# Substitutions in a nanobody against a thioredoxin family protein

The target, a thioredoxin family protein: MSNKTQNTEIGVIIISGSCCIPGMAPFDEQAKRVVEQAVSETDVKVQVKVIPASTAYFGAIPKDVMAKIITEFNQSGRMPLPAVLINGKVVSYGVPKVEDVKTALLQTLDTKEIKEDAK

The starting nanobody, numbered sequentially along its chain: QVQLQESGGGLVQAGGSLRLSCAASGHTFGIQAMGWFRQAPGKEREFVGAIFVGFGFTSYADSVKDRFTISRDNAKNTVYLEMNNLKPEDTAVYYCAANRRTPGSVRTPEYYVYWGQGTQVTVSS

Here is the predicted structure of the unmutated complex.
Amino acid sequence: MSNKTQNTEIGVIIISGSCCIPGMAPFDEQAKRVVEQAVSETDVKVQVKVIPASTAYFGAIPKDVMAKIITEFNQSGRMPLPAVLINGKVVSYGVPKVEDVKTALLQTLDTKEIKEDAK
Amino acid sequence: QVQLQESGGGLVQAGGSLRLSCAASGHTFGIQAMGWFRQAPGKEREFVGAIFVGFGFTSYADSVKDRFTISRDNAKNTVYLEMNNLKPEDTAVYYCAANRRTPGSVRTPEYYVYWGQGTQVTVSS
Repeated sequence: MSNKTQNTEIGVIIISGSCCIPGMAPFDEQAKRVVEQAVSETDVKVQVKVIPASTAYFGAIPKDVMAKIITEFNQSGRMPLPAVLINGKVVSYGVPKVEDVKTALLQTLDTKEIKEDAK
Repeated sequence: QVQLQESGGGLVQAGGSLRLSCAASGHTFGIQAMGWFRQAPGKEREFVGAIFVGFGFTSYADSVKDRFTISRDNAKNTVYLEMNNLKPEDTAVYYCAANRRTPGSVRTPEYYVYWGQGTQVTVSS
């Protein structure tokens, strides 16, 4: 079995707001640092991408995920960016806590390994 | 300093429509959120709706959702509240509010630093 599947199956997407909302750059940078810390502390192999919110809106992420982000703002009134996704599932609206990212990474890895072992 | 001036209030029959305007003037650089609140006599100030300038994200109180629409004209630093299918319970003084970038929820009055003096909307049955 090829190791490429592990290296390419866990993706972390940070949807950044700085393209569109002045003053967001420090928050986007903080979210990146939190994700990098969580990756380092769990030693999980991931691919991290930063996608501007404008690009995400025009189809770089699934429409149902984009709708969740829009709905979160409408309901809470809190800025939902930067948003962090692991394998397409939202982990945070806004800068996450490192422990939440670590938990999500480990849960995602365990799910993939269980499925592959079961064949 | 930022000054906010509401206009467009008045008397309207139930089922009618009004469009409120809020013009921002003064040192408006960096304003990122503008919102509408309303207050009926003897009641607390209540959230109506808000907009973030950059992305155009909007939020509305459930009581006005699908009847009210917030829009903005960034060139004029003006936010509009289009109110349709008005009901007697919409009667209140409507206040415009604004803030620069801060953490928190645009749905709470404490989020906003700058306030207009208000415009009266009266909906007769």

All structures here are models, and every verdict on binding is a prediction calculated from them, not a measurement.

## G54D/F57L/S105N

In the nanobody's CDR2, G54 grazes target C20 and F57 packs against target I70, F73 and P80. In CDR3, S105 hydrogen-bonds to the target's S76 backbone and rests on G77 and R78. How does G54D/F57L/S105N fare?

It scores below the starting design, which is kept. No reliable pose emerges, but leucine may cover the hydrophobic patch less fully than a ring.

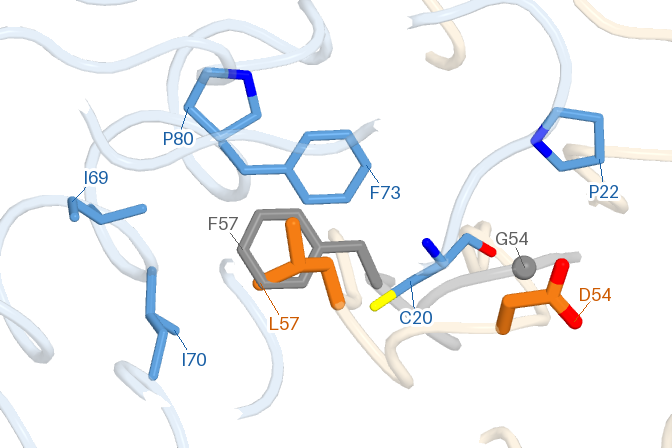
F57L and G54D near target C20, I70, F73 and P80, with old side chains gray, new ones orange and target residues blue. Only one of the repeated predictions is pictured each time, with dashes for its possible hydrogen bonds; the text counts only contacts that most of the models share.

## Q32Y/S105G

Q32, in CDR1, hydrogen-bonds to the backbone of target P22, as S105 does to target S76. What follows from Q32Y/S105G?

A large predicted loss follows, with the binding geometry uncertain. Glycine has no hydroxyl to offer S76, and tyrosine may fit poorly beside P22.

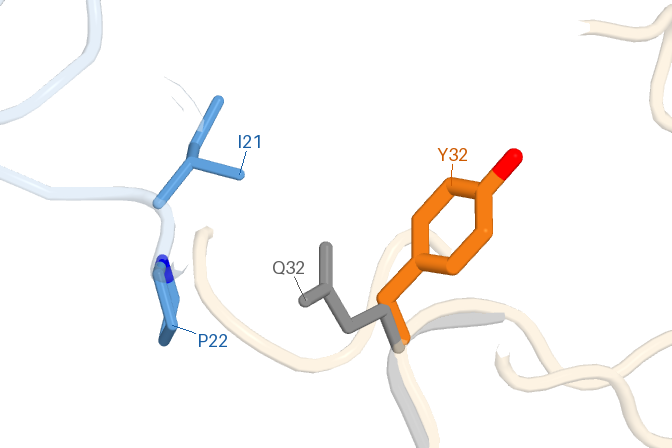
Q32Y, overlaid on the earlier pose, beside target I21 and P22.

## V53I/T58V/S59P

In CDR2, V53 has no consistent target contact, T58 brushes target F73 and N74, and S59 packs on both while hydrogen-bonding to the N74 backbone. What does V53I/T58V/S59P do?

It gives a predicted gain and becomes the best design so far, so all three substitutions carry forward. I53 lightly touches target I21 and P22, V58 grazes N74, and P59 keeps serine's packing without its hydrogen bond. Nanobody F55 gives up target C20 for F73, M79 and P80, while Q32 loses its hydrogen bond and F57 its contact with target P80. Proline may stiffen the segment and help seat F55 among hydrophobic side chains, though no substitution can be credited alone.

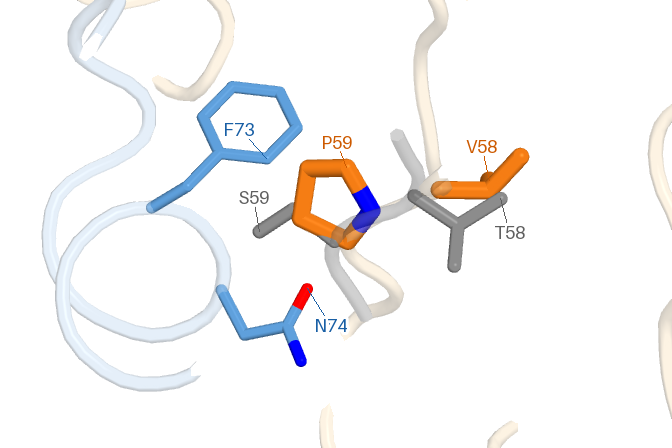
S59P and T58V beside target F73 and N74.

## G104T/S105G

G104 in CDR3 skims target G77, R78 and M79, while S105 bonds to target S76 and packs on R78. Does G104T/S105G help or hurt?

The calculation strongly disfavors it and settles on no pose. Threonine adds a branched side chain where the loop runs close to the target, and the serine hydroxyl is again gone. Either could be responsible.

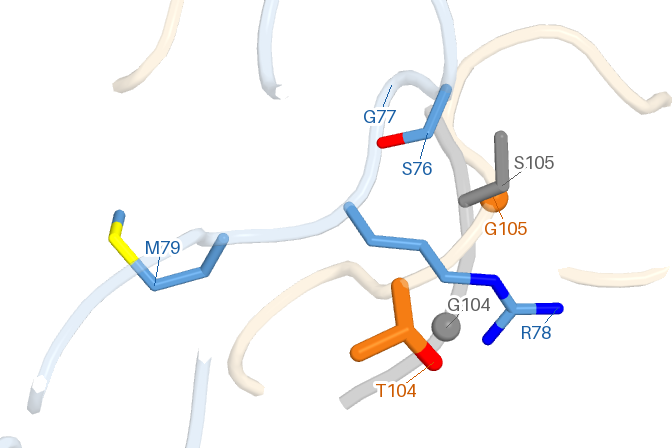
G104T and S105G, overlaid on the earlier pose, along target S76, G77, R78 and M79.

## F55W/V106F

F55 packs against target I21, F73, M79 and P80. In CDR3, V106 lies on target G77, joined by a backbone-to-backbone hydrogen bond. What is expected of F55W/V106F?

It is expected to reduce affinity sharply. The model cannot place this nanobody with confidence, but both side chains grow, which could crowd the hydrophobic patch or pull the paired backbones apart.

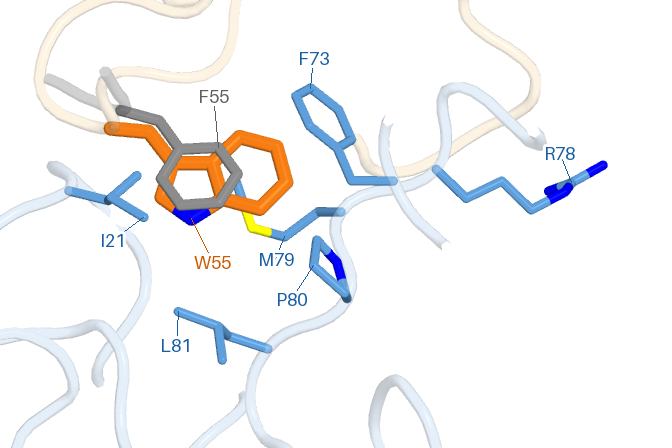
F55W, overlaid on the earlier pose, among target I21, F73, M79 and P80.

## F57M/P59Q/V106Y

Nanobody F57 contacts target Y57, I70 and F73, P59 rests on target F73 and N74, and V106 pairs with target G77. Where does F57M/P59Q/V106Y land?

It scores far below the best design so far, without a trustworthy pose. Flexible chains replace two rings that may hold CDR2 against the target's helix, and position 106 again receives a bulky aromatic.

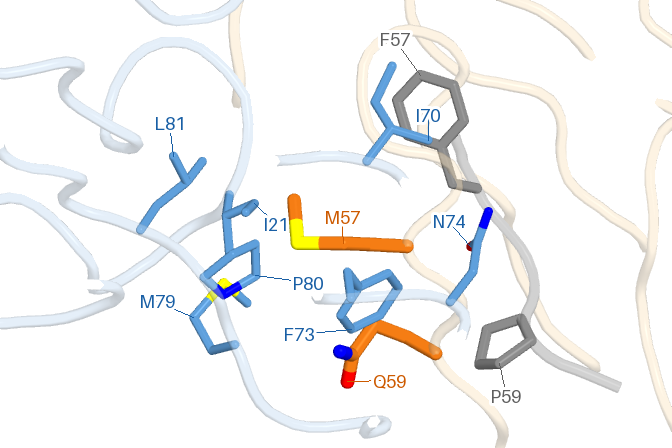
F57M and P59Q near target I70, F73, N74 and P80.

## Q32N/P59S/S105F

Q32 now only brushes target P22, P59 packs on target F73 and N74, and S105 contacts target S76 and R78. How is Q32N/P59S/S105F judged?

It is heavily disfavored by the calculation, and its contacts are unresolved. Serine at 59 was compatible with the starting interface, so suspicion also falls on the shorter reach of asparagine and on phenylalanine, whose ring cannot replace the hydrogen bond to S76.

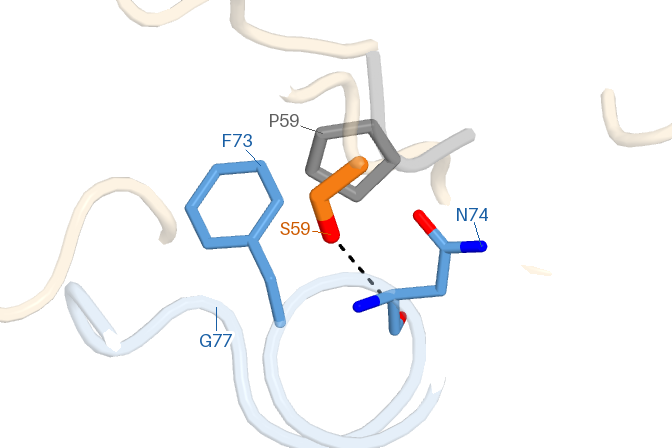
P59S beside target F73, N74 and G77.

## I53S/G104Q

I53 lies at the edge of target I21 and P22, and G104 passes lightly over target G77, R78 and M79. What comes of I53S/G104Q?

The result is a steep predicted loss with no dependable pose. Serine puts a polar group by nonpolar neighbors, and glutamine may need room that glycine does not. Light contact need not mean that a position is free to vary.

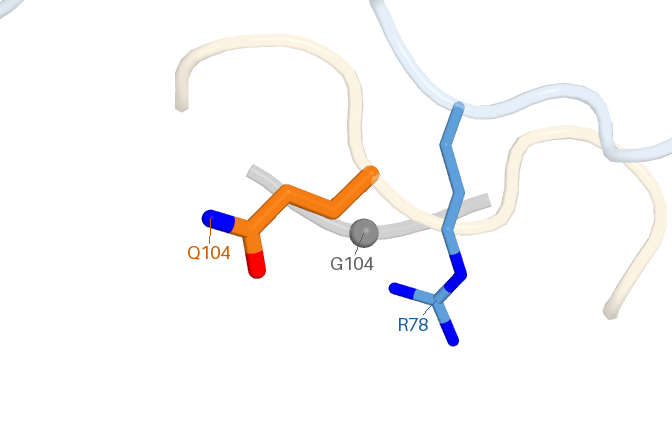
G104Q, overlaid on the earlier pose, next to target R78.

## Q32K/P109G

Q32 makes only glancing contact with target P22, and P109 in CDR3 has no steady contact with the target. How does Q32K/P109G compare?

It scores far above the best design so far and takes its place, carrying both substitutions forward. K32 packs on P22, plausibly through the hydrocarbon stretch of its side chain, while G109 still makes no lasting contact. Glycine might let CDR3 settle more comfortably, but the contacts alone do not explain so large a predicted gain, and the two effects cannot be separated.

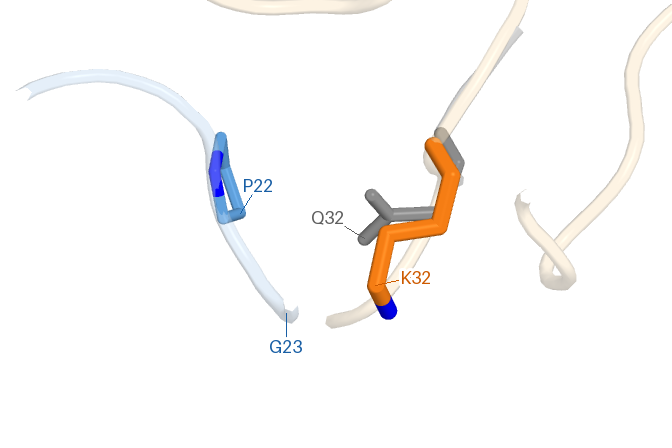
Q32K beside target P22 and G23.

## I53V/G104A

I53 now packs on target P22, while G104 still skims target G77, R78 and M79. What happens with I53V/G104A, which removes one carbon and adds another?

Predicted affinity drops sharply, and the pose becomes uncertain. Valine, present at the start, may fall short of P22. Even alanine may be too much at 104, if the loop needs glycine's small size or unusual backbone angles.

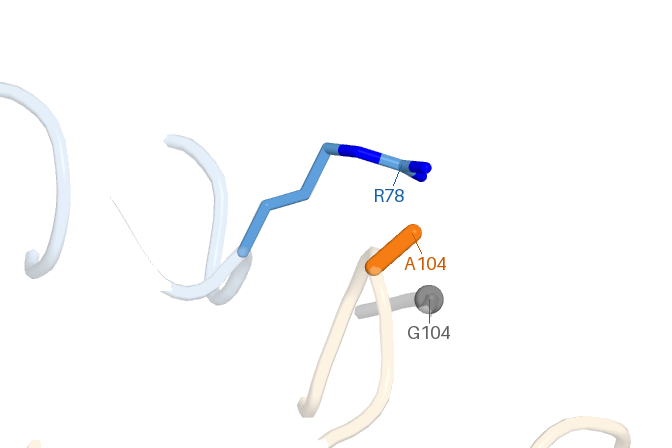
G104A, overlaid on the earlier pose, next to target R78.

## K32L/P59L

K32 lies against target P22, and P59 against target F73 and N74. Is K32L/P59L favored or disfavored?

The calculation disfavors it by a wide margin and offers no firm placement. Hydrophobicity alone does not appear to be enough, since leucine has neither lysine's reach and charged tip nor proline's hold on the backbone.

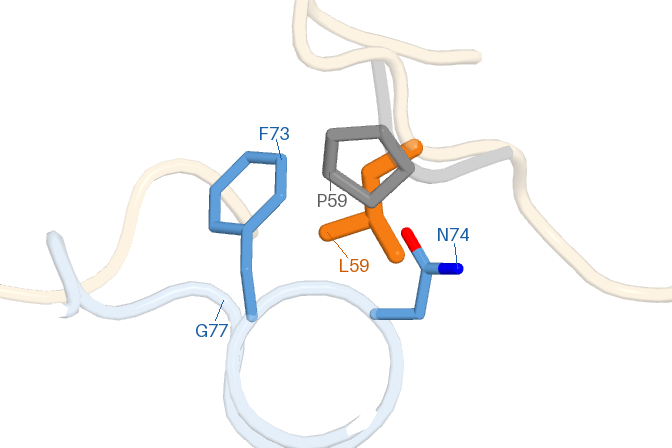
P59L beside target F73, N74 and G77.

## I53F/F55I/V58I

I53 contacts target P22, F55 sits among target I21, F73, M79 and P80, and V58 grazes target F73 and N74. What is the effect of I53F/F55I/V58I?

A major loss is predicted, with no convincing pose. All three positions stay nonpolar, which points to shape: a ring may be too large at 53, and isoleucine may fill the space at 55 poorly.

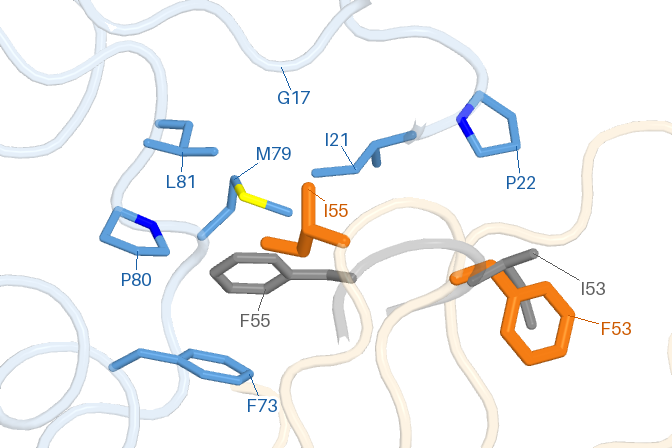
I53F and F55I, overlaid on the earlier pose, near target I21, P22, F73, M79 and P80.

## F55L/G104F

F55 bridges target I21 and the F73, M79 and P80 cluster, while G104 runs alongside target G77, R78 and M79. How does F55L/G104F score?

It falls well below the best design so far, and the model is unsure how it docks. Phenylalanine is the fourth replacement for G104 to appear in a disfavored design, though each came with another substitution. Here leucine may also leave a gap at 55.

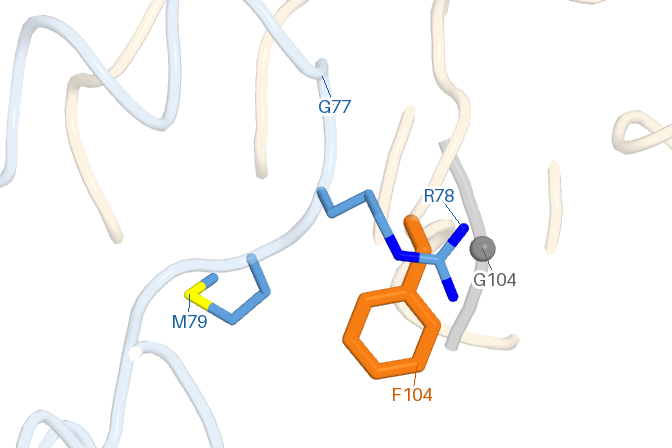
G104F, overlaid on the earlier pose, along target G77, R78 and M79.

## G54L/S105H

G54 lightly touches target C20 and I21, and S105 hydrogen-bonds to the target's S76 backbone. What does the calculation make of G54L/S105H?

It predicts much weaker binding and leaves the pose undetermined. Histidine can form hydrogen bonds, but probably not from serine's short distance. Leucine, like aspartate earlier, may disturb a turn that relies on G54.

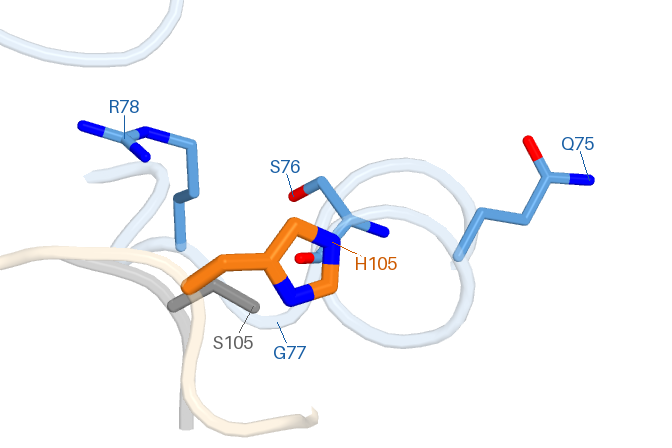
S105H, overlaid on the earlier pose, near target Q75, S76, G77 and R78.

## T102F/P103M/S105Y

In CDR3, T102 packs on target M79, P103 packs on target F27, and S105 bonds to target S76. Which way does T102F/P103M/S105Y go?

It is expected to reduce affinity greatly, and no clear interface is modeled. Although M79 and F27 are hydrophobic partners, three larger side chains and the loss of a proline could deform this closely fitted loop.

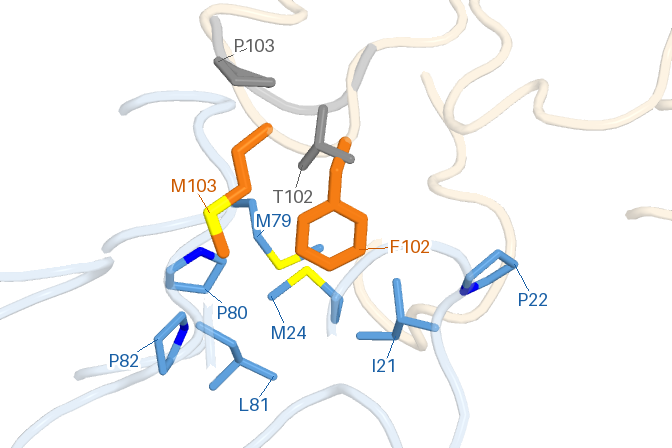
T102F and P103M near target I21, P22, M24, M79 and P80.

## F55M/P59Y

F55 rests on target I21, F73, M79 and P80, and P59 on target F73 and N74. What does F55M/P59Y bring?

It brings a large predicted loss and an unreliable pose. Methionine joins tryptophan, isoleucine and leucine as disfavored replacements for F55, suggesting that the patch suits a flat ring of just that size. Tyrosine at 59 could equally contribute, by adding bulk and freeing the backbone.

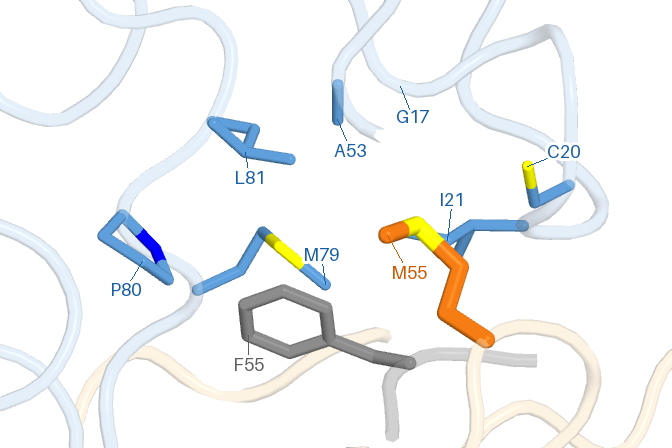
F55M, overlaid on the earlier pose, among target C20, I21, M79 and P80.

## F52L/F57I

F52 in CDR2 packs on target F73 and M79, and nanobody F57 on target Y57, I70 and F73. How does F52L/F57I turn out?

It scores far below the best design so far, with no credible pose. Both rings border target F73, and smaller aliphatic side chains probably cannot reproduce their broad packing around it.

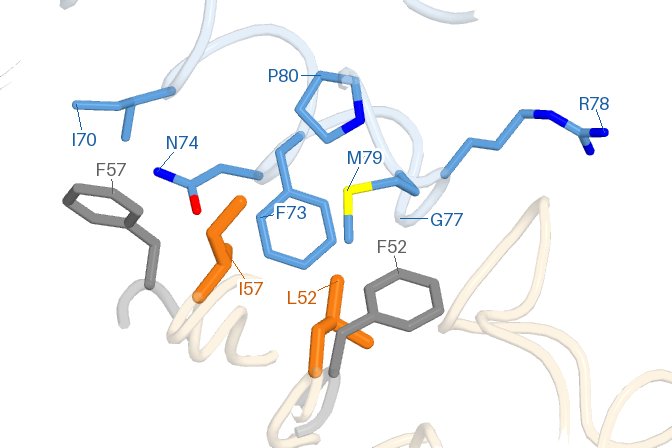
F52L and F57I near target I70, F73, M79 and P80.

## What this target wants from a binder

The best design overall carries Q32K/V53I/T58V/S59P/P109G and scores far above the start, with a confidently modeled interface: QVQLQESGGGLVQAGGSLRLSCAASGHTFGIKAMGWFRQAPGKEREFVGAIFIGFGFVPYADSVKDRFTISRDNAKNTVYLEMNNLKPEDTAVYYCAANRRTPGSVRTGEYYVYWGQGTQVTVSS

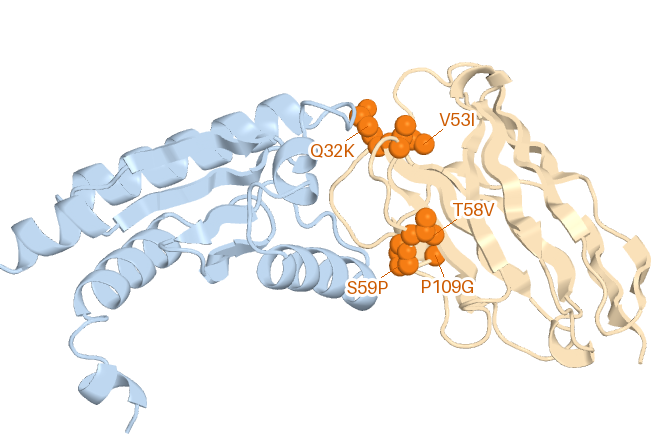
The final complex, with the target pale blue, the nanobody pale orange and side chains that differ from the start as orange spheres.

The predictions favor phenylalanines at nanobody positions 52, 55 and 57, gathered around target F73 and together covering I21, Y57, I70, M79 and P80. They also favor a compact proline at 59 against target F73 and N74, with lysine at 32 and isoleucine at 53 meeting target P22.

In CDR3, the favored design reads the target's backbone. S105 hydrogen-bonds to target S76, V106 to G77, and R107 to N74 and Q75, while T102 and P103 pack on target M79 and F27. Glycine is preferred at 54 and 104. V58 and G109 accompany predicted gains with little or no direct contact.

The calculations argue against replacing the three phenylalanines, adding side chains at 54 or 104, exchanging S105, or putting aromatics at 106. Because every design combines substitutions, these preferences are inferences from recurring patterns, and none is established for a single position.